Biochemist: The target is the Sublancin immunity protein SunI-like PH domain-containing protein from Oceanobacillus.

Its sequence is: MFDVKVIKEEDKIVIKWQLQKIKIPISEIMDVTNDESYAGEDKTANRIGYPYGTTDRIHIKTIKSNYIIYTSIGSVKEKILAFIENQH

The starting minibinder is: QELLVEEYSLRELVESAMWYDALEEAIGFPAKDIREILNAASQAIAERVGLSKSNGPRILRFLRRNYRTMTVDEAVAEIRKMA

The two are predicted to dock like this:
């Protein structure tokens, strides 16, 4: 099982897993949290990654859509926050 | 979101579709985004074996019934028999 890949591309965060490539404009991000219970609370979120065998549930709230990232890469939240800070 | 269907072989498409079936089971409800991915993948799989896109639901049902018990190679072989 491959984990998600998270990179910055210009003004966007790019998340890749299996057939999915999600691009989130950094300017649209309103909140980033890591909460193990979050997977069941936001049924409208777009999901990427696989919940079994992963440790992190990163919820990204945006103006348009919400996202949940399932990952074992413990630095993904901090990586996303760093990408946001470097945009400002 | 962008789906990377064109970049993958038939085997890779089938494998990915089986992972999305597993994901849907793991979250315990029919998420709209996962359903859209499964529909697109199933249509692509149908076309790769010489069937029309209208066979997408047939591929989808087959994978949903069998992803827990079949290997990727077994699933590919059965799908090729549908053509």
């Amino acid at each position: 099982m491959f984990d998600v890949k998270v990179i910055k591309e210009e003004d966007k965060i790019v998340i890749k897993w299996q057939l999915q490539k999600i691009k989130i404009p950094i300017s649209e991000i309103m909140d980033v949290t890591n909460d193990e219970s979050y997977a069941g609370e936001d049924k409208t979120a777009n999901r990427i990654g696989y919940p079994y065998g992963t440790t992190d549930r990163i919820h990204i709230k945006t103006i348009k859509s919400n996202y949940i990232i399932y990952t074992s890469i413990g630095s993904v939240k901090e990586k996303i926050l760093a990408f946001i800070e470097n945009q400002h | 979101q962008e789906l990377l269907v064109e970049e993958y072989s038939l085997r890779e498409l089938v494998e990915s579709a089986m992972w999305y079936d597993a994901l849907e089971e793991a979250i315990g409800f029919p998420a709209k985004d996962i359903r859209e991915i499964l529909n697109a993948a199933s249509q692509a799989i149908a076309e790769r074996v010489g069937l029309s896109k209208s066979n997408g639901p047939r591929i989808l049902r087959f994978l949903r019934r069998n992803y827990r018990t079949m290997t990727v190679d077994e699933a590919v072989a059965e799908i090729r028999k549908m053509a």

Structural biologist: Every structure and change in binding we discuss is predicted rather than measured.

Biochemist: What does Asp33Asn do, in the binder's second helix?

Structural biologist: It is predicted to stabilize the complex and becomes the running best. Both side chains touch target Asn46 and hydrogen-bond to the backbone of target Arg47, while binder Ile27 loses its contact with that arginine. Removing the negative charge may help, but the contacts don't explain the gain.

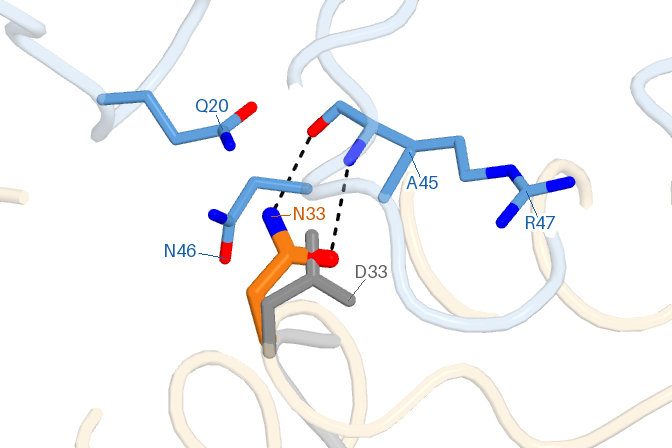
Asp33Asn, with the old side chain gray, the new one orange, and target Gln20, Ala45, Asn46 and Arg47 blue. Dashes in these pictures mark polar contacts in a single prediction; only those that persist from model to model count as bonds in the text.

Biochemist: With Asn33 in place, what about Leu4Val?

Structural biologist: Predicted affinity is far lower. Binder Leu4, in a loop, rests against target Leu19 and Lys21 and shares a backbone hydrogen bond with the former. Shorter, beta-branched valine may support that pairing poorly, though this candidate has no reliable structure to check.

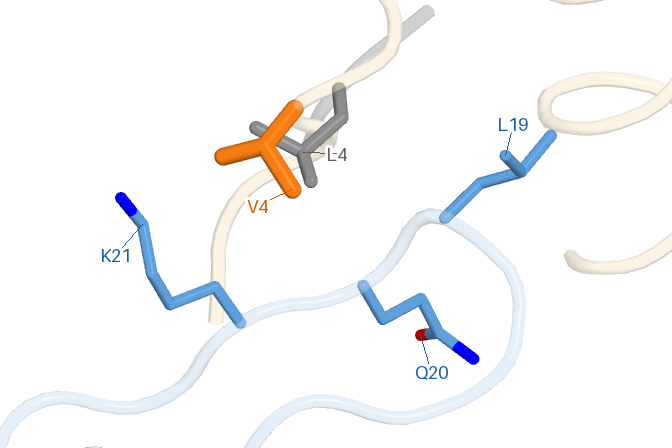
Leu4Val beside target Leu19, Gln20 and Lys21.

Biochemist: And Phe29Ser, in the loop between the first two helices?

Structural biologist: It is expected to be a weaker binder. The phenylalanine lies against target Lys43 and Arg47, whereas serine makes no lasting contact. A broad ring probably covers those long side chains better than a small hydroxyl can.

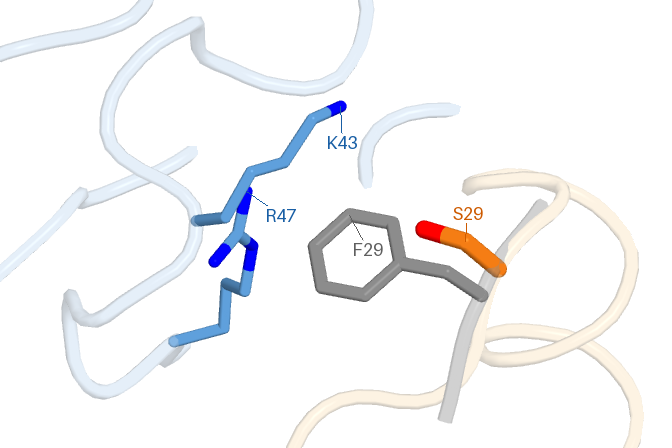
Phe29Ser with target Lys43 and Arg47.

Biochemist: How does Ile34Gln fare, in the second helix?

Structural biologist: It is predicted to destabilize the complex greatly. Isoleucine leans on target Arg47, but glutamine finds no stable partner, suggesting that a nonpolar surface suits this spot. Binder Tyr20 also loses its hydrogen bonds to the backbone of target Trp17 and Leu19.

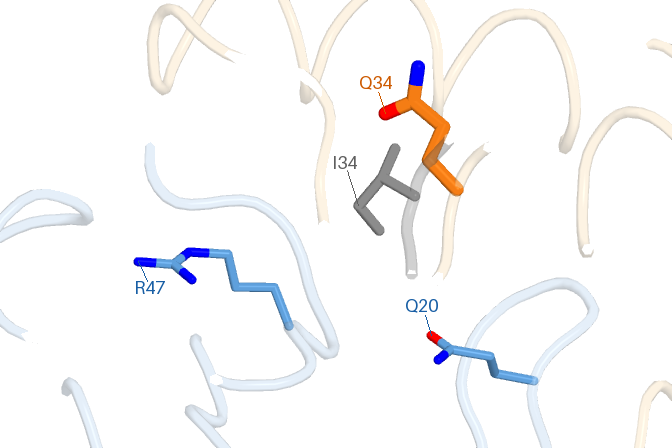
Ile34Gln with target Gln20 and Arg47.

Biochemist: What happens with Ser16Thr + Ile34Asp?

Structural biologist: Predicted affinity is much lower, and the binder's placement is too uncertain to describe. Ser16, in its first helix, normally hydrogen-bonds to target Gln18 and touches target Leu19. Threonine adds a methyl there, while aspartate replaces the hydrocarbon beside target Arg47 with a charge. Either swap could be responsible.

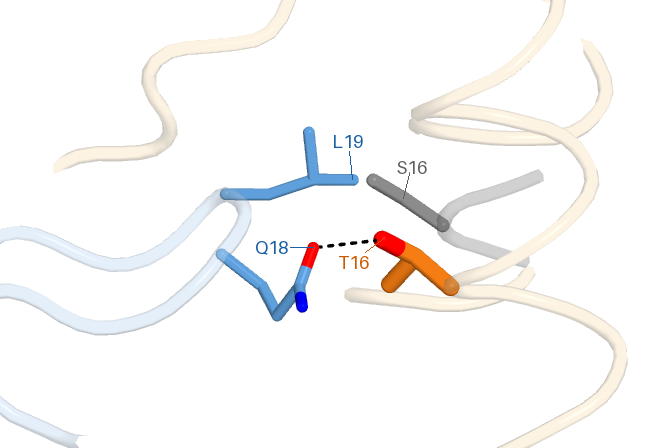
Ser16Thr beside target Gln18 and Leu19.

Biochemist: And Trp19Ile + Leu23Gln, both in the first helix?

Structural biologist: This candidate is expected to be a stronger binder, so both swaps join the running best. Binder Ile19 keeps the contacts with target Met1 and Gln18 and trades target Tyr50 for Trp17. Binder Gln23 stays against target Trp17 and Tyr50, gives up Pro51 and Tyr70, and adds a hydrogen bond to the backbone of target Gly49. Binder Ile27 also regains target Arg47. The new bond plausibly helps, but neither swap can be credited alone.

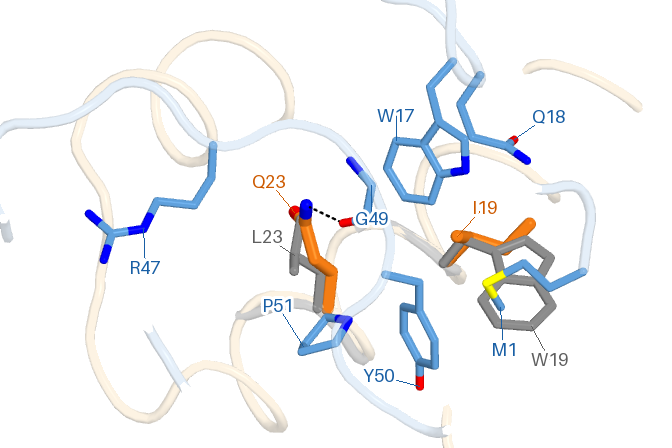
Trp19Ile + Leu23Gln among target Met1, Trp17, Gln18, Gly49 and Tyr50.

Biochemist: On that background, what does Asn33Leu do?

Structural biologist: Predicted affinity is far lower. Leucine still touches target Asn46, but its side chain cannot hydrogen-bond to the backbone of target Arg47. Aspartate and asparagine both make that bond, so a polar tip seems important. Binder Gln1 also loses its bond to target Gln20, and binder Ile34 its contact with target Arg47.

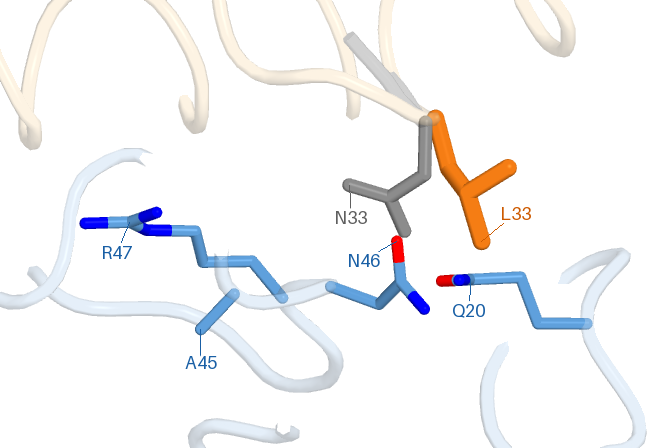
Asn33Leu near target Gln20, Ala45, Asn46 and Arg47.

Biochemist: What about Ala22Met, in the first helix?

Structural biologist: Predicted affinity is essentially unchanged, and the running best keeps alanine. Either residue touches target Tyr50, and the longer side chain picks up no further partner.

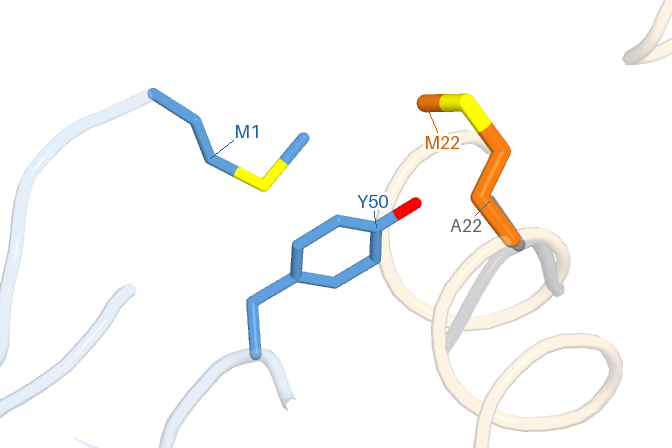
Ala22Met with target Met1 and Tyr50.

Biochemist: How does Gln23Trp + Ala41Phe compare?

Structural biologist: It is expected to be a much weaker binder. Binder Trp23 retains glutamine's contacts, including the bond to target Gly49, and adds target Arg47, Pro51 and Tyr70. Phe41, in the binder's second helix, settles against target Leu19, which alanine only grazes. However, binder Leu13 loses target Leu19, and the hydrogen bonds from binder Ser16 to target Gln18 and binder Tyr20 to target Trp17 disappear. Bulk from either swap may displace the first helix.

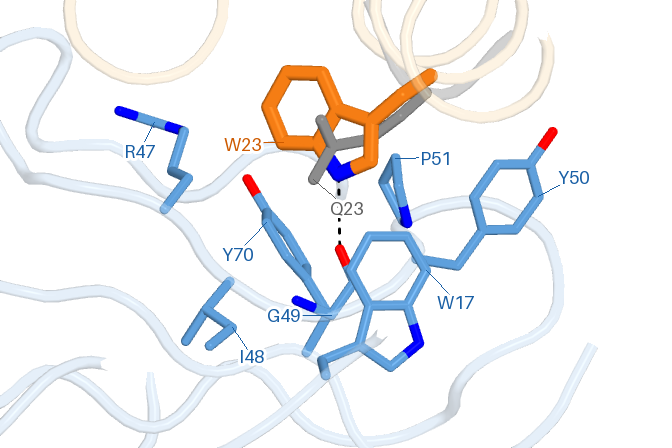
Gln23Trp among target Trp17, Arg47, Gly49, Tyr50, Pro51 and Tyr70.

Biochemist: And Leu13Met + Gln23Asn?

Structural biologist: The pair is predicted to destabilize the complex. In the binder's first helix, Met13 only brushes target Leu19, where leucine makes full contact. Binder Asn23 keeps target Tyr50 and the Gly49 backbone bond but loses target Trp17, perhaps because it is one carbon shorter. Either loss could matter.

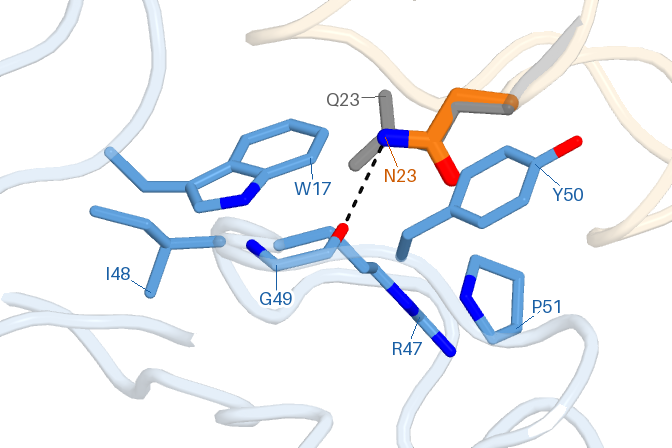
Gln23Asn with target Trp17, Gly49, Tyr50 and Pro51.

Biochemist: What does Gln1Val do at the binder's N-terminus?

Structural biologist: Predicted affinity is much lower. Valine still sits against target Gln20 and Ile22 but lacks the amide that hydrogen-bonds to Gln20. Binder Tyr20 also loses its bonds to target Gln20 and Leu19. New bonds, from binder Tyr20 to the target Gln18 backbone and from binder Asn33 to target Gln20, apparently don't compensate.

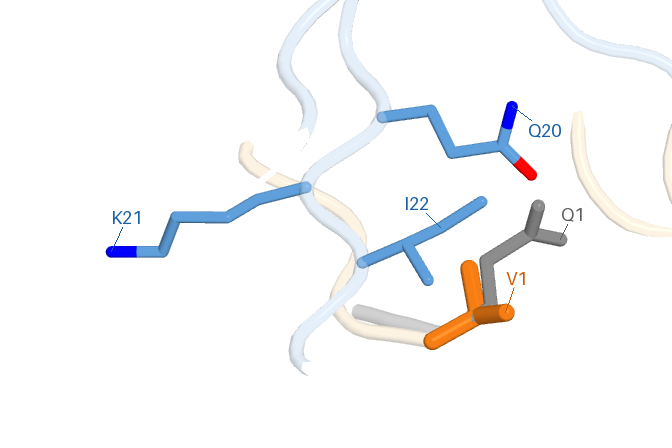
Gln1Val beside target Gln20, Lys21 and Ile22.

Biochemist: What about Tyr20Leu, in the first helix?

Structural biologist: It is predicted to destabilize the complex severely. The tyrosine spans target Trp17 through Gln20, hydrogen-bonding to Gln20 and to the backbone of Trp17 and Leu19. Leucine, with neither ring nor hydroxyl, touches only target Leu19. Binder Gln1 and Leu4 lose their hydrogen bonds too, suggesting that the tyrosine helps hold that loop in position.

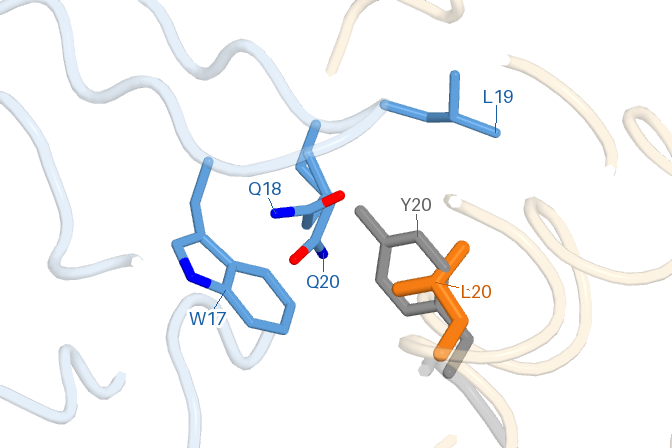
Tyr20Leu with target Trp17, Gln18, Leu19 and Gln20.

Biochemist: And Leu13Phe?

Structural biologist: This is expected to be a weaker binder. Like methionine, phenylalanine makes only glancing contact with target Leu19, so leucine's shape probably fits better. Although some contacts form elsewhere, binder Gln1, Glu2 and Leu4 lose their hydrogen bonds to target Gln20, Lys21 and Leu19, respectively.

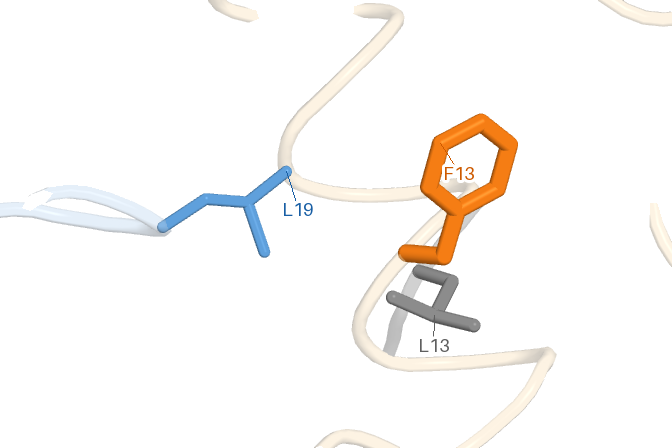
Leu13Phe beside target Leu19.

Biochemist: How does Ile34His fare?

Structural biologist: Predicted affinity is far lower. Histidine fails to keep isoleucine's hold on target Arg47, although binder Ala31 now touches that residue. As with glutamine, a more polar side chain seems a poor substitute.

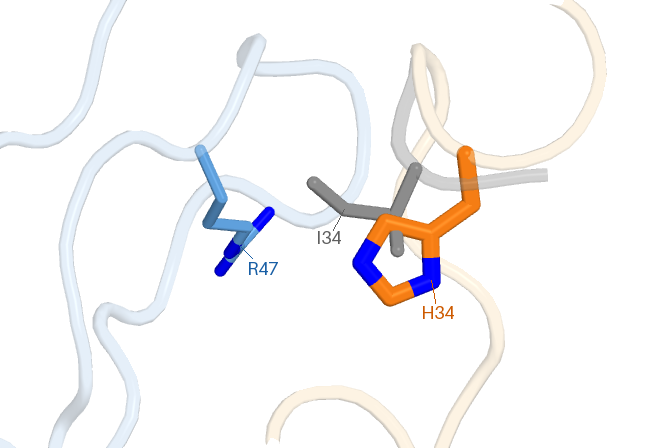
Ile34His with target Arg47.

Biochemist: And Ile34Asp by itself?

Structural biologist: It is expected to be a far weaker binder. One might imagine a salt bridge to target Arg47, but aspartate loses isoleucine's contact and forms no persistent replacement. That again suggests the arginine serves as a packing surface here. This swap suffices for a large loss, leaving the effect of Ser16Thr unknown.

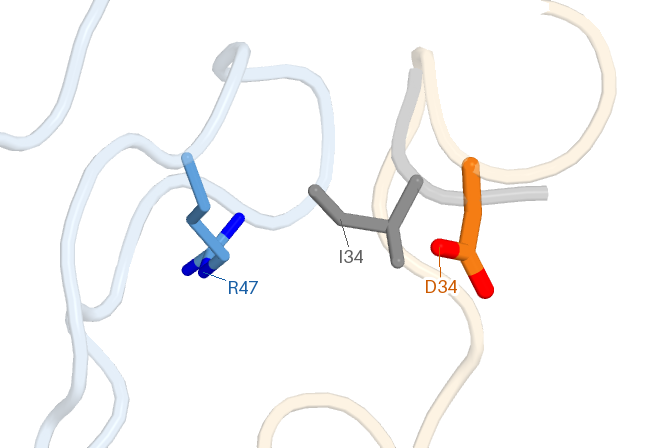
Ile34Asp with target Arg47.

Biochemist: What does Ile37Val do, in the second helix?

Structural biologist: Predicted affinity is higher, and the swap enters the running best. Valine keeps isoleucine's contact with target Gln20 and adds target Leu19. Having one carbon fewer may let the helix sit more snugly.

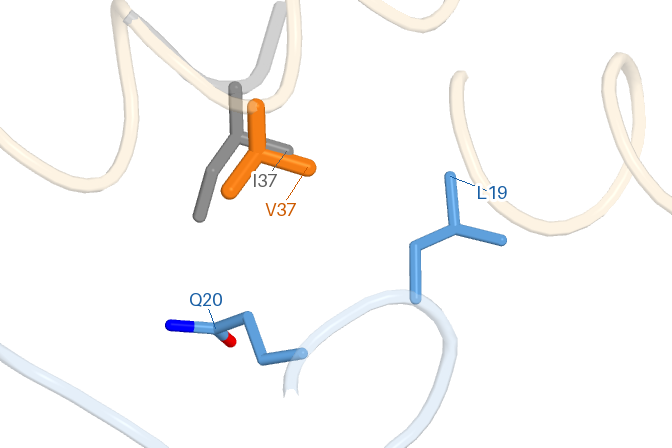
Ile37Val beside target Leu19 and Gln20.

Biochemist: With Val37 in place, what about Gln1Leu?

Structural biologist: It is predicted to destabilize the complex greatly. Leucine lies against target Gln20 and Ile22, but the hydrogen bond to Gln20 is gone, and binder Ile34 loses target Arg47. As with valine here, nonpolar contact appears unable to replace the amide's bond.

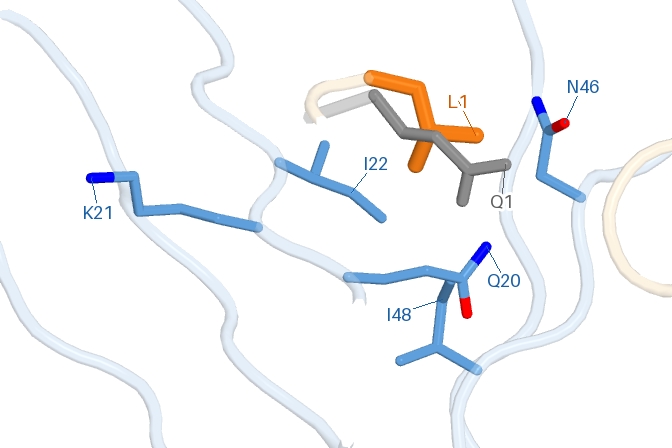
Gln1Leu near target Gln20, Lys21 and Ile22.

Biochemist: Which candidate is best overall?

Structural biologist: The one carrying Trp19Ile + Leu23Gln + Asp33Asn + Ile37Val. It is expected to be a much stronger binder than the start, and its interface is modelled with confidence.

Its sequence is: QELLVEEYSLRELVESAMIYDAQEEAIGFPAKNIREVLNAASQAIAERVGLSKSNGPRILRFLRRNYRTMTVDEAVAEIRKMA

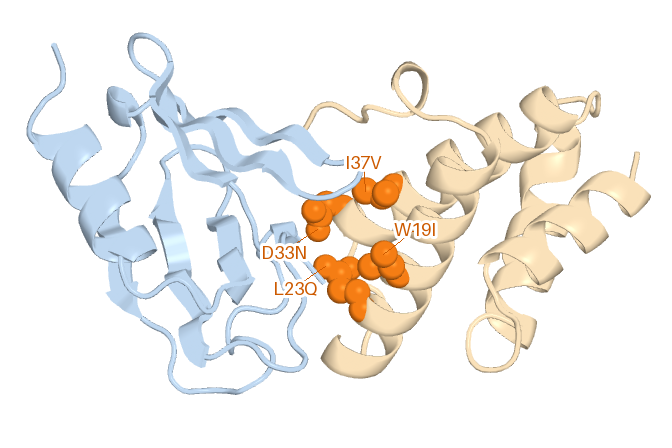
The whole final complex, with the target pale blue, the binder pale orange and the side chains that differ from the start as orange spheres.

Biochemist: So what does this target want from a binder?

Structural biologist: The predictions favor covering two patches. Along target Trp17 to Ile22, they favor hydrogen bonds from the side chains of binder Tyr20 and Gln1, supported by Ser16 and the backbones of Glu2 and Leu4. Target Leu19 is best surrounded by aliphatic side chains: binder Leu4, Leu13 and Val37.

Around target Lys43 to Pro51, they favor the amides of binder Asn33 and Gln23 bonding to the target backbone, with Gln23 assessed only alongside binder Ile19. Nonpolar Phe29 and Ile34 of the binder cover target Arg47, while binder position 22 accepts alanine or methionine.

They disfavor polar or charged residues at binder position 34, aliphatic ones at 1, 20 and 33, smaller ones at 4 and 29, phenylalanine at 13, and large aromatics at 23 and 41 together. Extra contact seems worth little when it costs existing hydrogen bonds.